Target, a NUDIX domain-containing protein from Bacteroidota: MERAPQFNVRVYGLLIDSARRVLVSDEFIRGAYFTKFPGGGLEFGEGTRDCLKREFMEETGLDVQIGSHIYTTDFFQISAFNNKDQIISIYYFVHAAEPVNLVTHHVPFAFEPWQVADNNGTAEAFRWIGWDELTVDTVSLPIDKVVVSIVTSGQVTLPWE

Starting binder, a nanobody numbered sequentially along its chain: EVQLLESGGGEVQPGGSLRLSCAASGFTISPYFMSWYRQAPGKQREWVSTIYYNGNTLYAESVKGRFTISRDNAKNTLYLQMSSLRAEDTAVYYCATFVKASDDDDPSGYIFYWGQGTLVTVKP

Predicted starting complex, target first:
Amino acid sequence: MERAPQFNVRVYGLLIDSARRVLVSDEFIRGAYFTKFPGGGLEFGEGTRDCLKREFMEETGLDVQIGSHIYTTDFFQISAFNNKDQIISIYYFVHAAEPVNLVTHHVPFAFEPWQVADNNGTAEAFRWIGWDELTVDTVSLPIDKVVVSIVTSGQVTLPWE
Amino acid sequence: EVQLLESGGGEVQPGGSLRLSCAASGFTISPYFMSWYRQAPGKQREWVSTIYYNGNTLYAESVKGRFTISRDNAKNTLYLQMSSLRAEDTAVYYCATFVKASDDDDPSGYIFYWGQGTLVTVKP
């Protein structure tokens, strides 16, 4: 009756500059606020690194280089209560030419009132987080918290090491 | 229907301990992320801890080393063992889960389910 369950692959990036700051996206989506890493869904016909380059171009306007792999989810995540899809998330380090040409803010969720006036709308703002300030509390979604735990605990080689 | 019911709150002295429970009904908790949040008077709701389906746990810095999240999948129940309680731990504690309600990768496709909360008061 229903379509067969599918895998949904998502690819995200930790863009780190020479000052050891990581880029996060503050988002307002349908009345809720999230801080996450930039990225999105893999489309048929592209590789994961190509996907991440495309998503960074779409979200930030930056032409980025994809660095080393950080993490691919190794646990099961049911997509919905009805068990339709399983999600796989893949994380890479990302680099951009400096100076990075992107409007960023110093305060979380730096939105103008009209950007958040409609609970059915969306808004996005970028922030740099200094590496020494990055904790699992910095990001909102459970999968992103796992990645922050990995990169801040010495489990992977950091781009400046 | 999905329901989360917290219990175990109460008044304690500084340095005391409490164990909170969250009974889930209408779904099986084992494949989901299960979390505790809290909201102190006049503050925004803040994340406390998450347990992942593989047993891994993460904690907010403010509670690390003092609180322990666990669950019993056979009883469909989430727990928070709180120790070395301080006045700043006074809050309404909520258990929560969230699931992706669509196959889009849009963050708005996550649905958060919350319990009604249980009050923890740490006396001055």

The site combined hydrophobic target residues on a loop (F75, A80, F81) and a helix (P142, I143, V146) with the basic side chains of R10, R30 and K145. All three binder CDRs and part of the framework contacted it. Structures and binding effects were all evaluated computationally, not measured. Each mutant was compared with its parent, the best binder up to that point.

## Mutant 1: Y53F and D105Y

In CDR2, Y53 rested on target F75, while D105 in CDR3 lay against target R10 and hydrogen-bonded to the G41 backbone. With Y53F and D105Y, predicted binding dropped sharply. No reliable pose emerged, and neither mutation could be blamed individually.

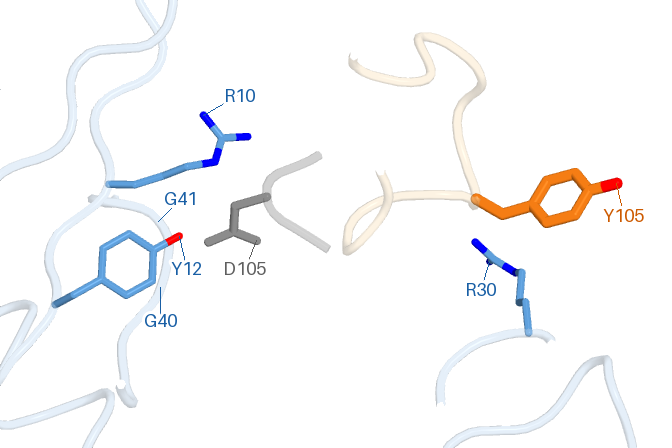
D105Y overlaid on the parent's pose, with the old side chain gray, the new one orange and target R10, Y12, R30, G40 and G41 blue. Dashes in these pictures mark polar contacts in a single prediction; the text goes by what most predictions agree on, which may be fewer bonds.

## Mutant 2: Y52L and L58I

In CDR2, Y52 contacted target P142 and V146 and hydrogen-bonded to the P142 backbone, and L58 touched target K145. Once Y52L and L58I were made, the binder was predicted to grip far more loosely. It could not be placed with confidence, suggesting that hydrophobicity alone was insufficient at one or both positions.

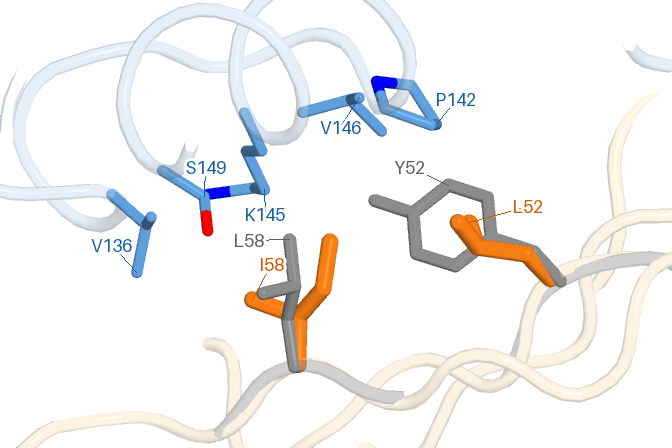
Y52L and L58I overlaid on the parent's pose, beside target V136, P142, K145 and V146.

## Mutant 3: V99G and K100A

In CDR3, V99 touched target F81. Binder K100 contacted target I87, shared a backbone hydrogen bond with A80 and sat near the positive R10. Predicted affinity improved with V99G and K100A, and both were carried forward.

G99 only grazed target A80, while A100 still met I87. Binder V2 and F27 left target F81, but binder Y32, N54 and Y110 gained contacts with target N83, F75 and F34, respectively. Relief of charge repulsion or added loop flexibility may have helped; the mutations were not tested separately.

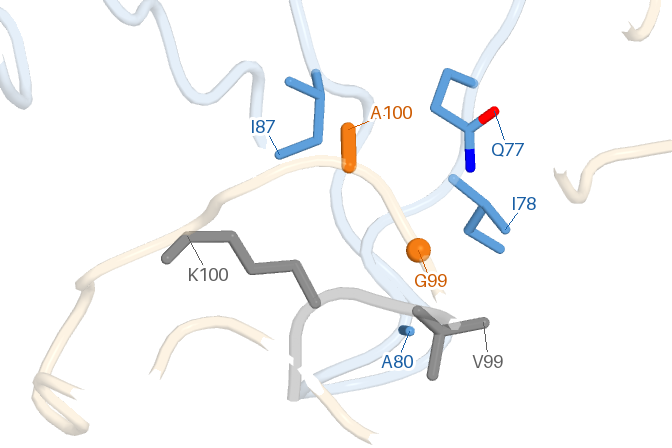
V99G and K100A near target Q77, I78, A80 and I87, with the earlier binder overlaid on the new pose.

## Mutant 4: L58F

Binder L58 lay against target K145 and V146. Relative to the parent, L58F was computed to bind far worse. No dependable pose was found, perhaps because the larger, rigid ring did not fit against the helix.

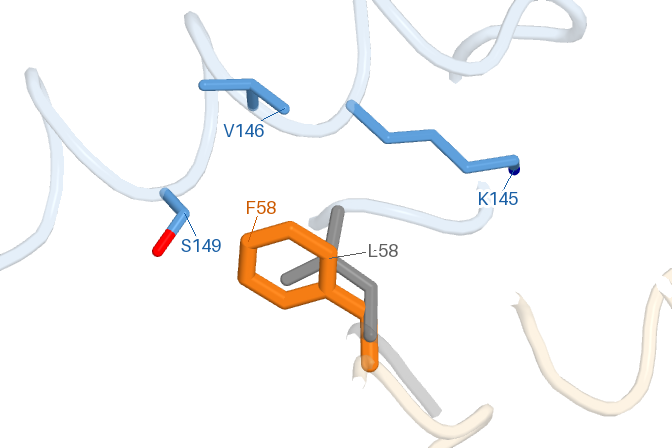
L58F beside target K145, V146 and S149.

## Mutant 5: Y53M and G99Y

Binder Y53 contacted target F75 and F76, and G99 scarcely reached target A80. Following Y53M and G99Y, the modelled complex showed essentially unchanged binding, and the parent was retained. M53 met target F75 and Q77, and Y99 met A80, but binder Y52 and Y110 lost target F75 and F34, respectively. These gains and losses may have cancelled.

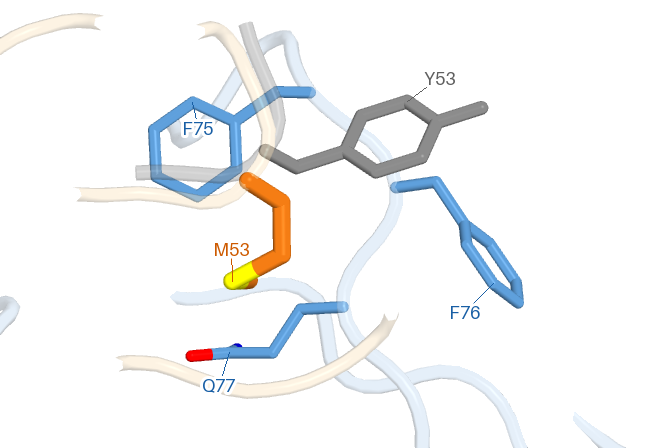
Y53M beside target F75, F76 and Q77.

## Mutant 6: Y53S

The ring of binder Y53 still lay on target F75 and F76. Introducing Y53S was expected to tighten binding, and the mutation was kept. S53 hydrogen-bonded to the backbone of target F76. A short hydroxyl-bearing side chain apparently suited this spot better than a ring, despite the aromatic surroundings.

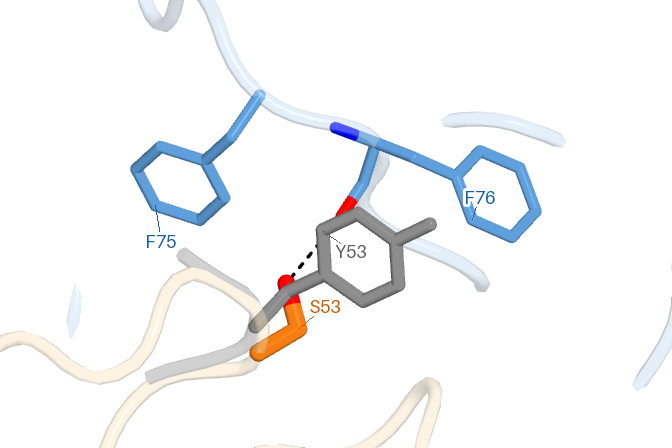
Y53S beside target F75 and F76.

## Mutant 7: Y52N

Binder Y52 spanned target F75, P142 and V146 and hydrogen-bonded to the P142 backbone. When Y52N was tried, predicted binding fell. N52 kept only target F75; binder T50 reached target P142, but binder F33 lost Q77. Asparagine was probably too short to bridge the loop and helix.

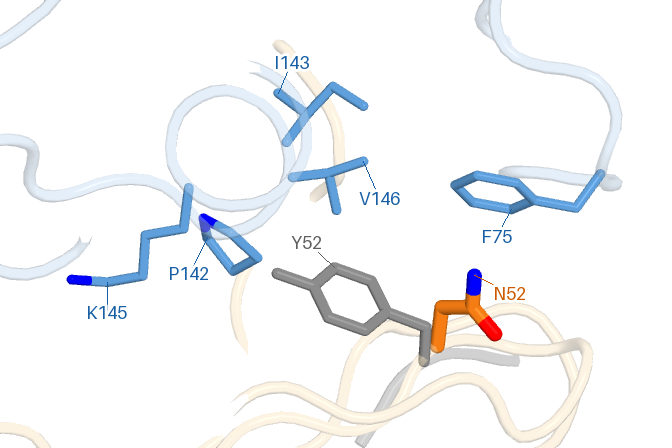
Y52N with target F75, P142, I143, K145 and V146.

## Mutant 8: Y110W

Y110 in CDR3 leaned on target F34. With Y110W in place, the binder was predicted to hold about as tightly as the parent, which was retained. W110 reached target L141 and P142 as well as F34, so the contacts alone did not explain the lack of gain.

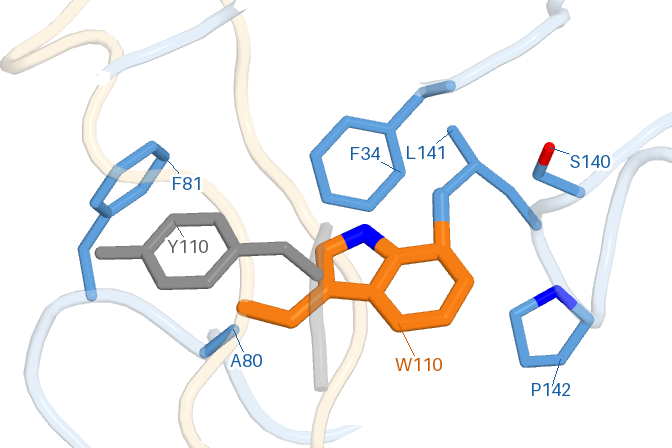
Y110W among target F34, A80, F81, L141 and P142.

## Mutant 9: Y52E and L58H

Binder Y52 and L58 together covered target F75, P142, K145 and V146. Predicted affinity was severely compromised by Y52E and L58H. No trustworthy pose resulted, plausibly because charged or polar groups are costly to bury against a largely nonpolar surface.

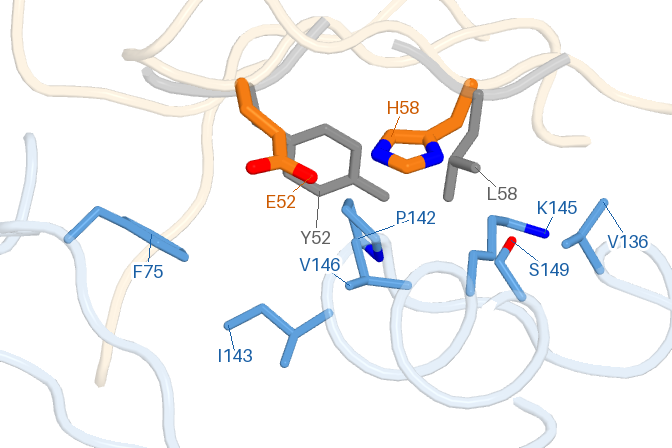
Y52E and L58H with target F75, V136, P142, K145 and V146.

## Mutant 10: Y52D and D104S

Binder Y52 linked target F75 to P142 and V146, whereas D104 in CDR3 had no persistent contact. Against the parent, the Y52D and D104S mutant was computed to be much worse. Its pose was uncertain. Loss of the tyrosine was the likelier cause, given Y52N, although D104S could have contributed.

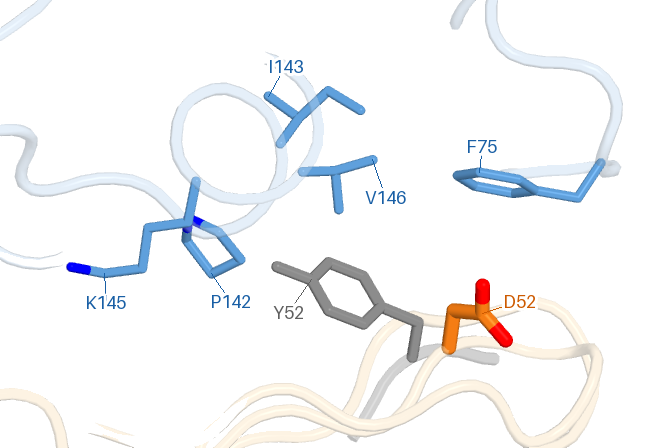
Y52D with target F75, P142, I143, K145 and V146.

## Mutant 11: F98L and S102T

In CDR3, F98 contacted target F34, L141 and P142, while S102 only brushed target residues including R10, S79 and F81. Following F98L and S102T, the complex showed greatly improved predicted binding, and this mutant became the parent.

The pose shifted. L98 kept only target P142, and the T102 backbone hydrogen-bonded to target R10. Binder A100 gained contact with target Q77 and a backbone hydrogen bond with I78, although binder E61 came near the like charge of target D137. A better-seated CDR3 may explain the gain, which could not be assigned to either mutation alone.

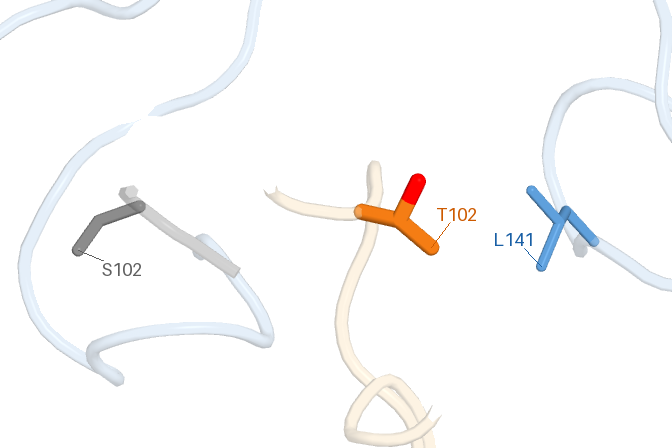
S102T with target L141, the earlier binder overlaid on the new pose.

## Mutant 12: A100P

Binder A100 touched target Q77 and I87 and formed backbone-to-backbone hydrogen bonds with I78 and A80. Adding A100P was expected to make binding much weaker. In a shifted pose, P100 kept target I87 and made a backbone hydrogen bond to S79, but both earlier bonds were gone. Proline lacks an amide hydrogen and constrains the backbone, which probably disrupted the pairing.

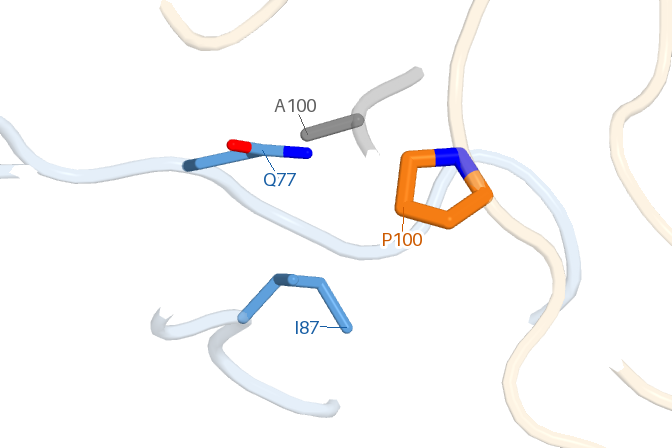
A100P near target Q77 and I87, with the parent overlaid on the new pose.

## Mutant 13: Y52F and L58D

Binder Y52 retained its ring contacts and its hydrogen bond to target P142, and L58 now touched target V136, K145 and V146. With Y52F and L58D, modelled binding fell steeply, leaving no credible pose. Removal of the hydroxyl, placement of a carboxylate beside the valines, or both could have been responsible.

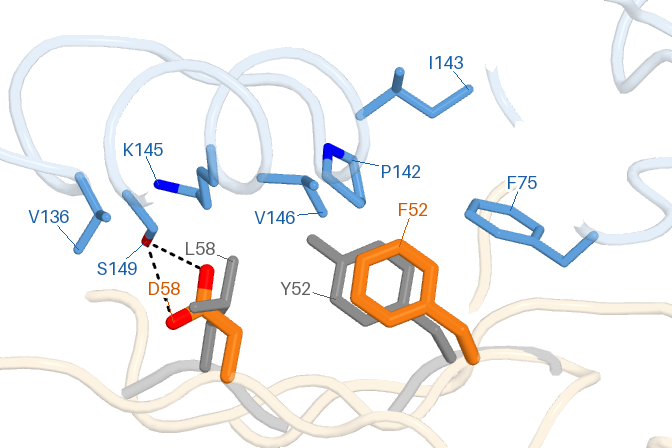
Y52F and L58D with target F75, V136, P142, K145 and V146.

## Mutant 14: S53Y and A101P

Binder S53 hydrogen-bonded to the target F76 backbone, and A101 in CDR3 lightly touched target R10 and A80. Once S53Y and A101P were made, the predicted grip was far looser. Y53 lay on target F76 without the hydrogen bond, and P101 skimmed target R10 and I87. Undoing Y53S probably accounted for some of the loss, and proline may also have strained CDR3.

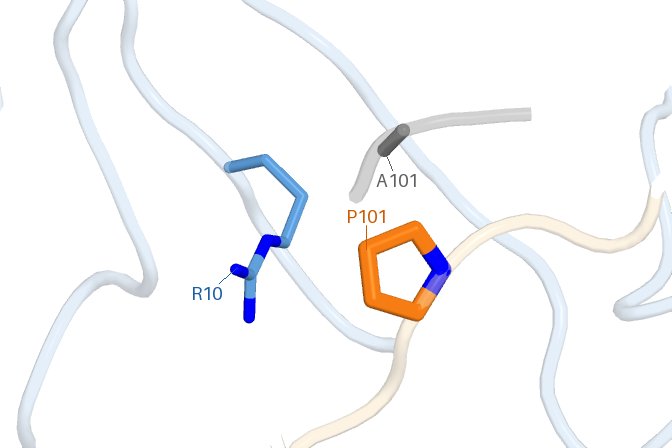
A101P near target R10, with the parent overlaid on the new pose.

## Mutant 15: Y52R and P107L

Binder Y52 sat against target F75, P142 and V146, and P107 in CDR3 against target I29. Computed affinity was heavily reduced by Y52R and P107L. No reliable complex was obtained. Arginine may have been ill-suited to a nonpolar patch near target K145, but its effect was not separated from that of P107L.

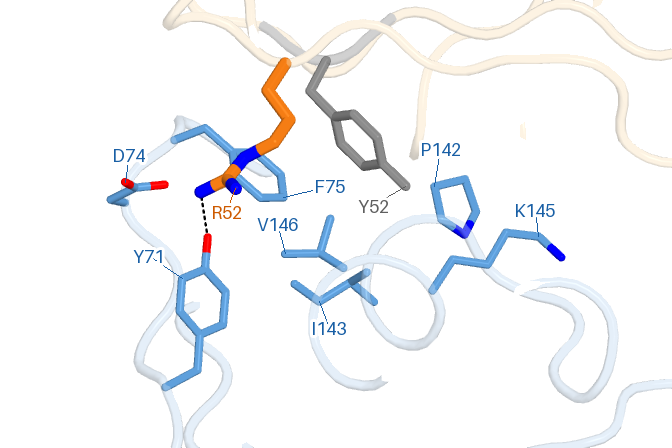
Y52R among target Y71, D74, F75, P142, K145 and V146.

## Mutant 16: F33L and D103G

F33 in CDR1 contacted target F75, Q77, P142 and I143, and D103 in CDR3 touched target F81. Compared with the parent, F33L with D103G was predicted to bind far worse. The pose moved: L33 kept only target P142, G103 hardly met target N8, and binder A100 lost target Q77 and its bond with I78. Losing the bridging ring was a plausible cause, though glycine may also have loosened CDR3.

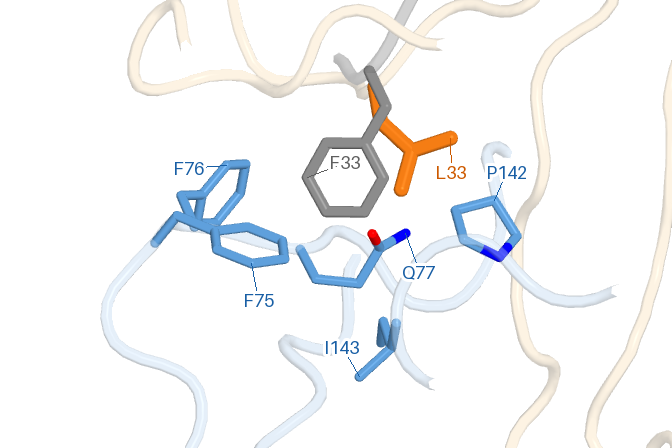
F33L with target F75, F76, Q77, P142 and I143.

## Final design and target preferences

The best design was mutant 11, carrying Y53S, F98L, V99G, K100A and S102T: EVQLLESGGGEVQPGGSLRLSCAASGFTISPYFMSWYRQAPGKQREWVSTIYSNGNTLYAESVKGRFTISRDNAKNTLYLQMSSLRAEDTAVYYCATLGAATDDDDPSGYIFYWGQGTLVTVKP

It was predicted to bind far better than the starting nanobody, and its interface was modelled with confidence.

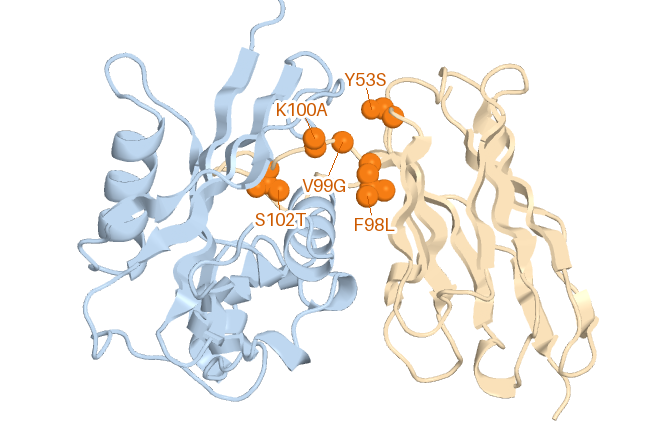
The final complex, with the target pale blue, the binder pale orange and side chains differing from the start as orange spheres.

The predictions favored aromatic residues at binder positions 33 and 52, bridging target F75 and the helix around P142, with leucine at 58 against target V136, K145 and V146. Single mutations supported Y52 and L58, whereas the evidence for F33 came from a double mutant. At binder position 53, they favored serine bonded to the target F76 backbone.

In CDR3, the preferred combination was L98, G99, A100 and T102, with the small, uncharged A100 pairing its backbone with target I78 and A80. The predictions argued against replacing binder Y52, placing phenylalanine at 58 or introducing proline at 100. Less directly, they disfavored polar residues at 58 and proline at 101, and a larger ring at 110 offered no computed advantage.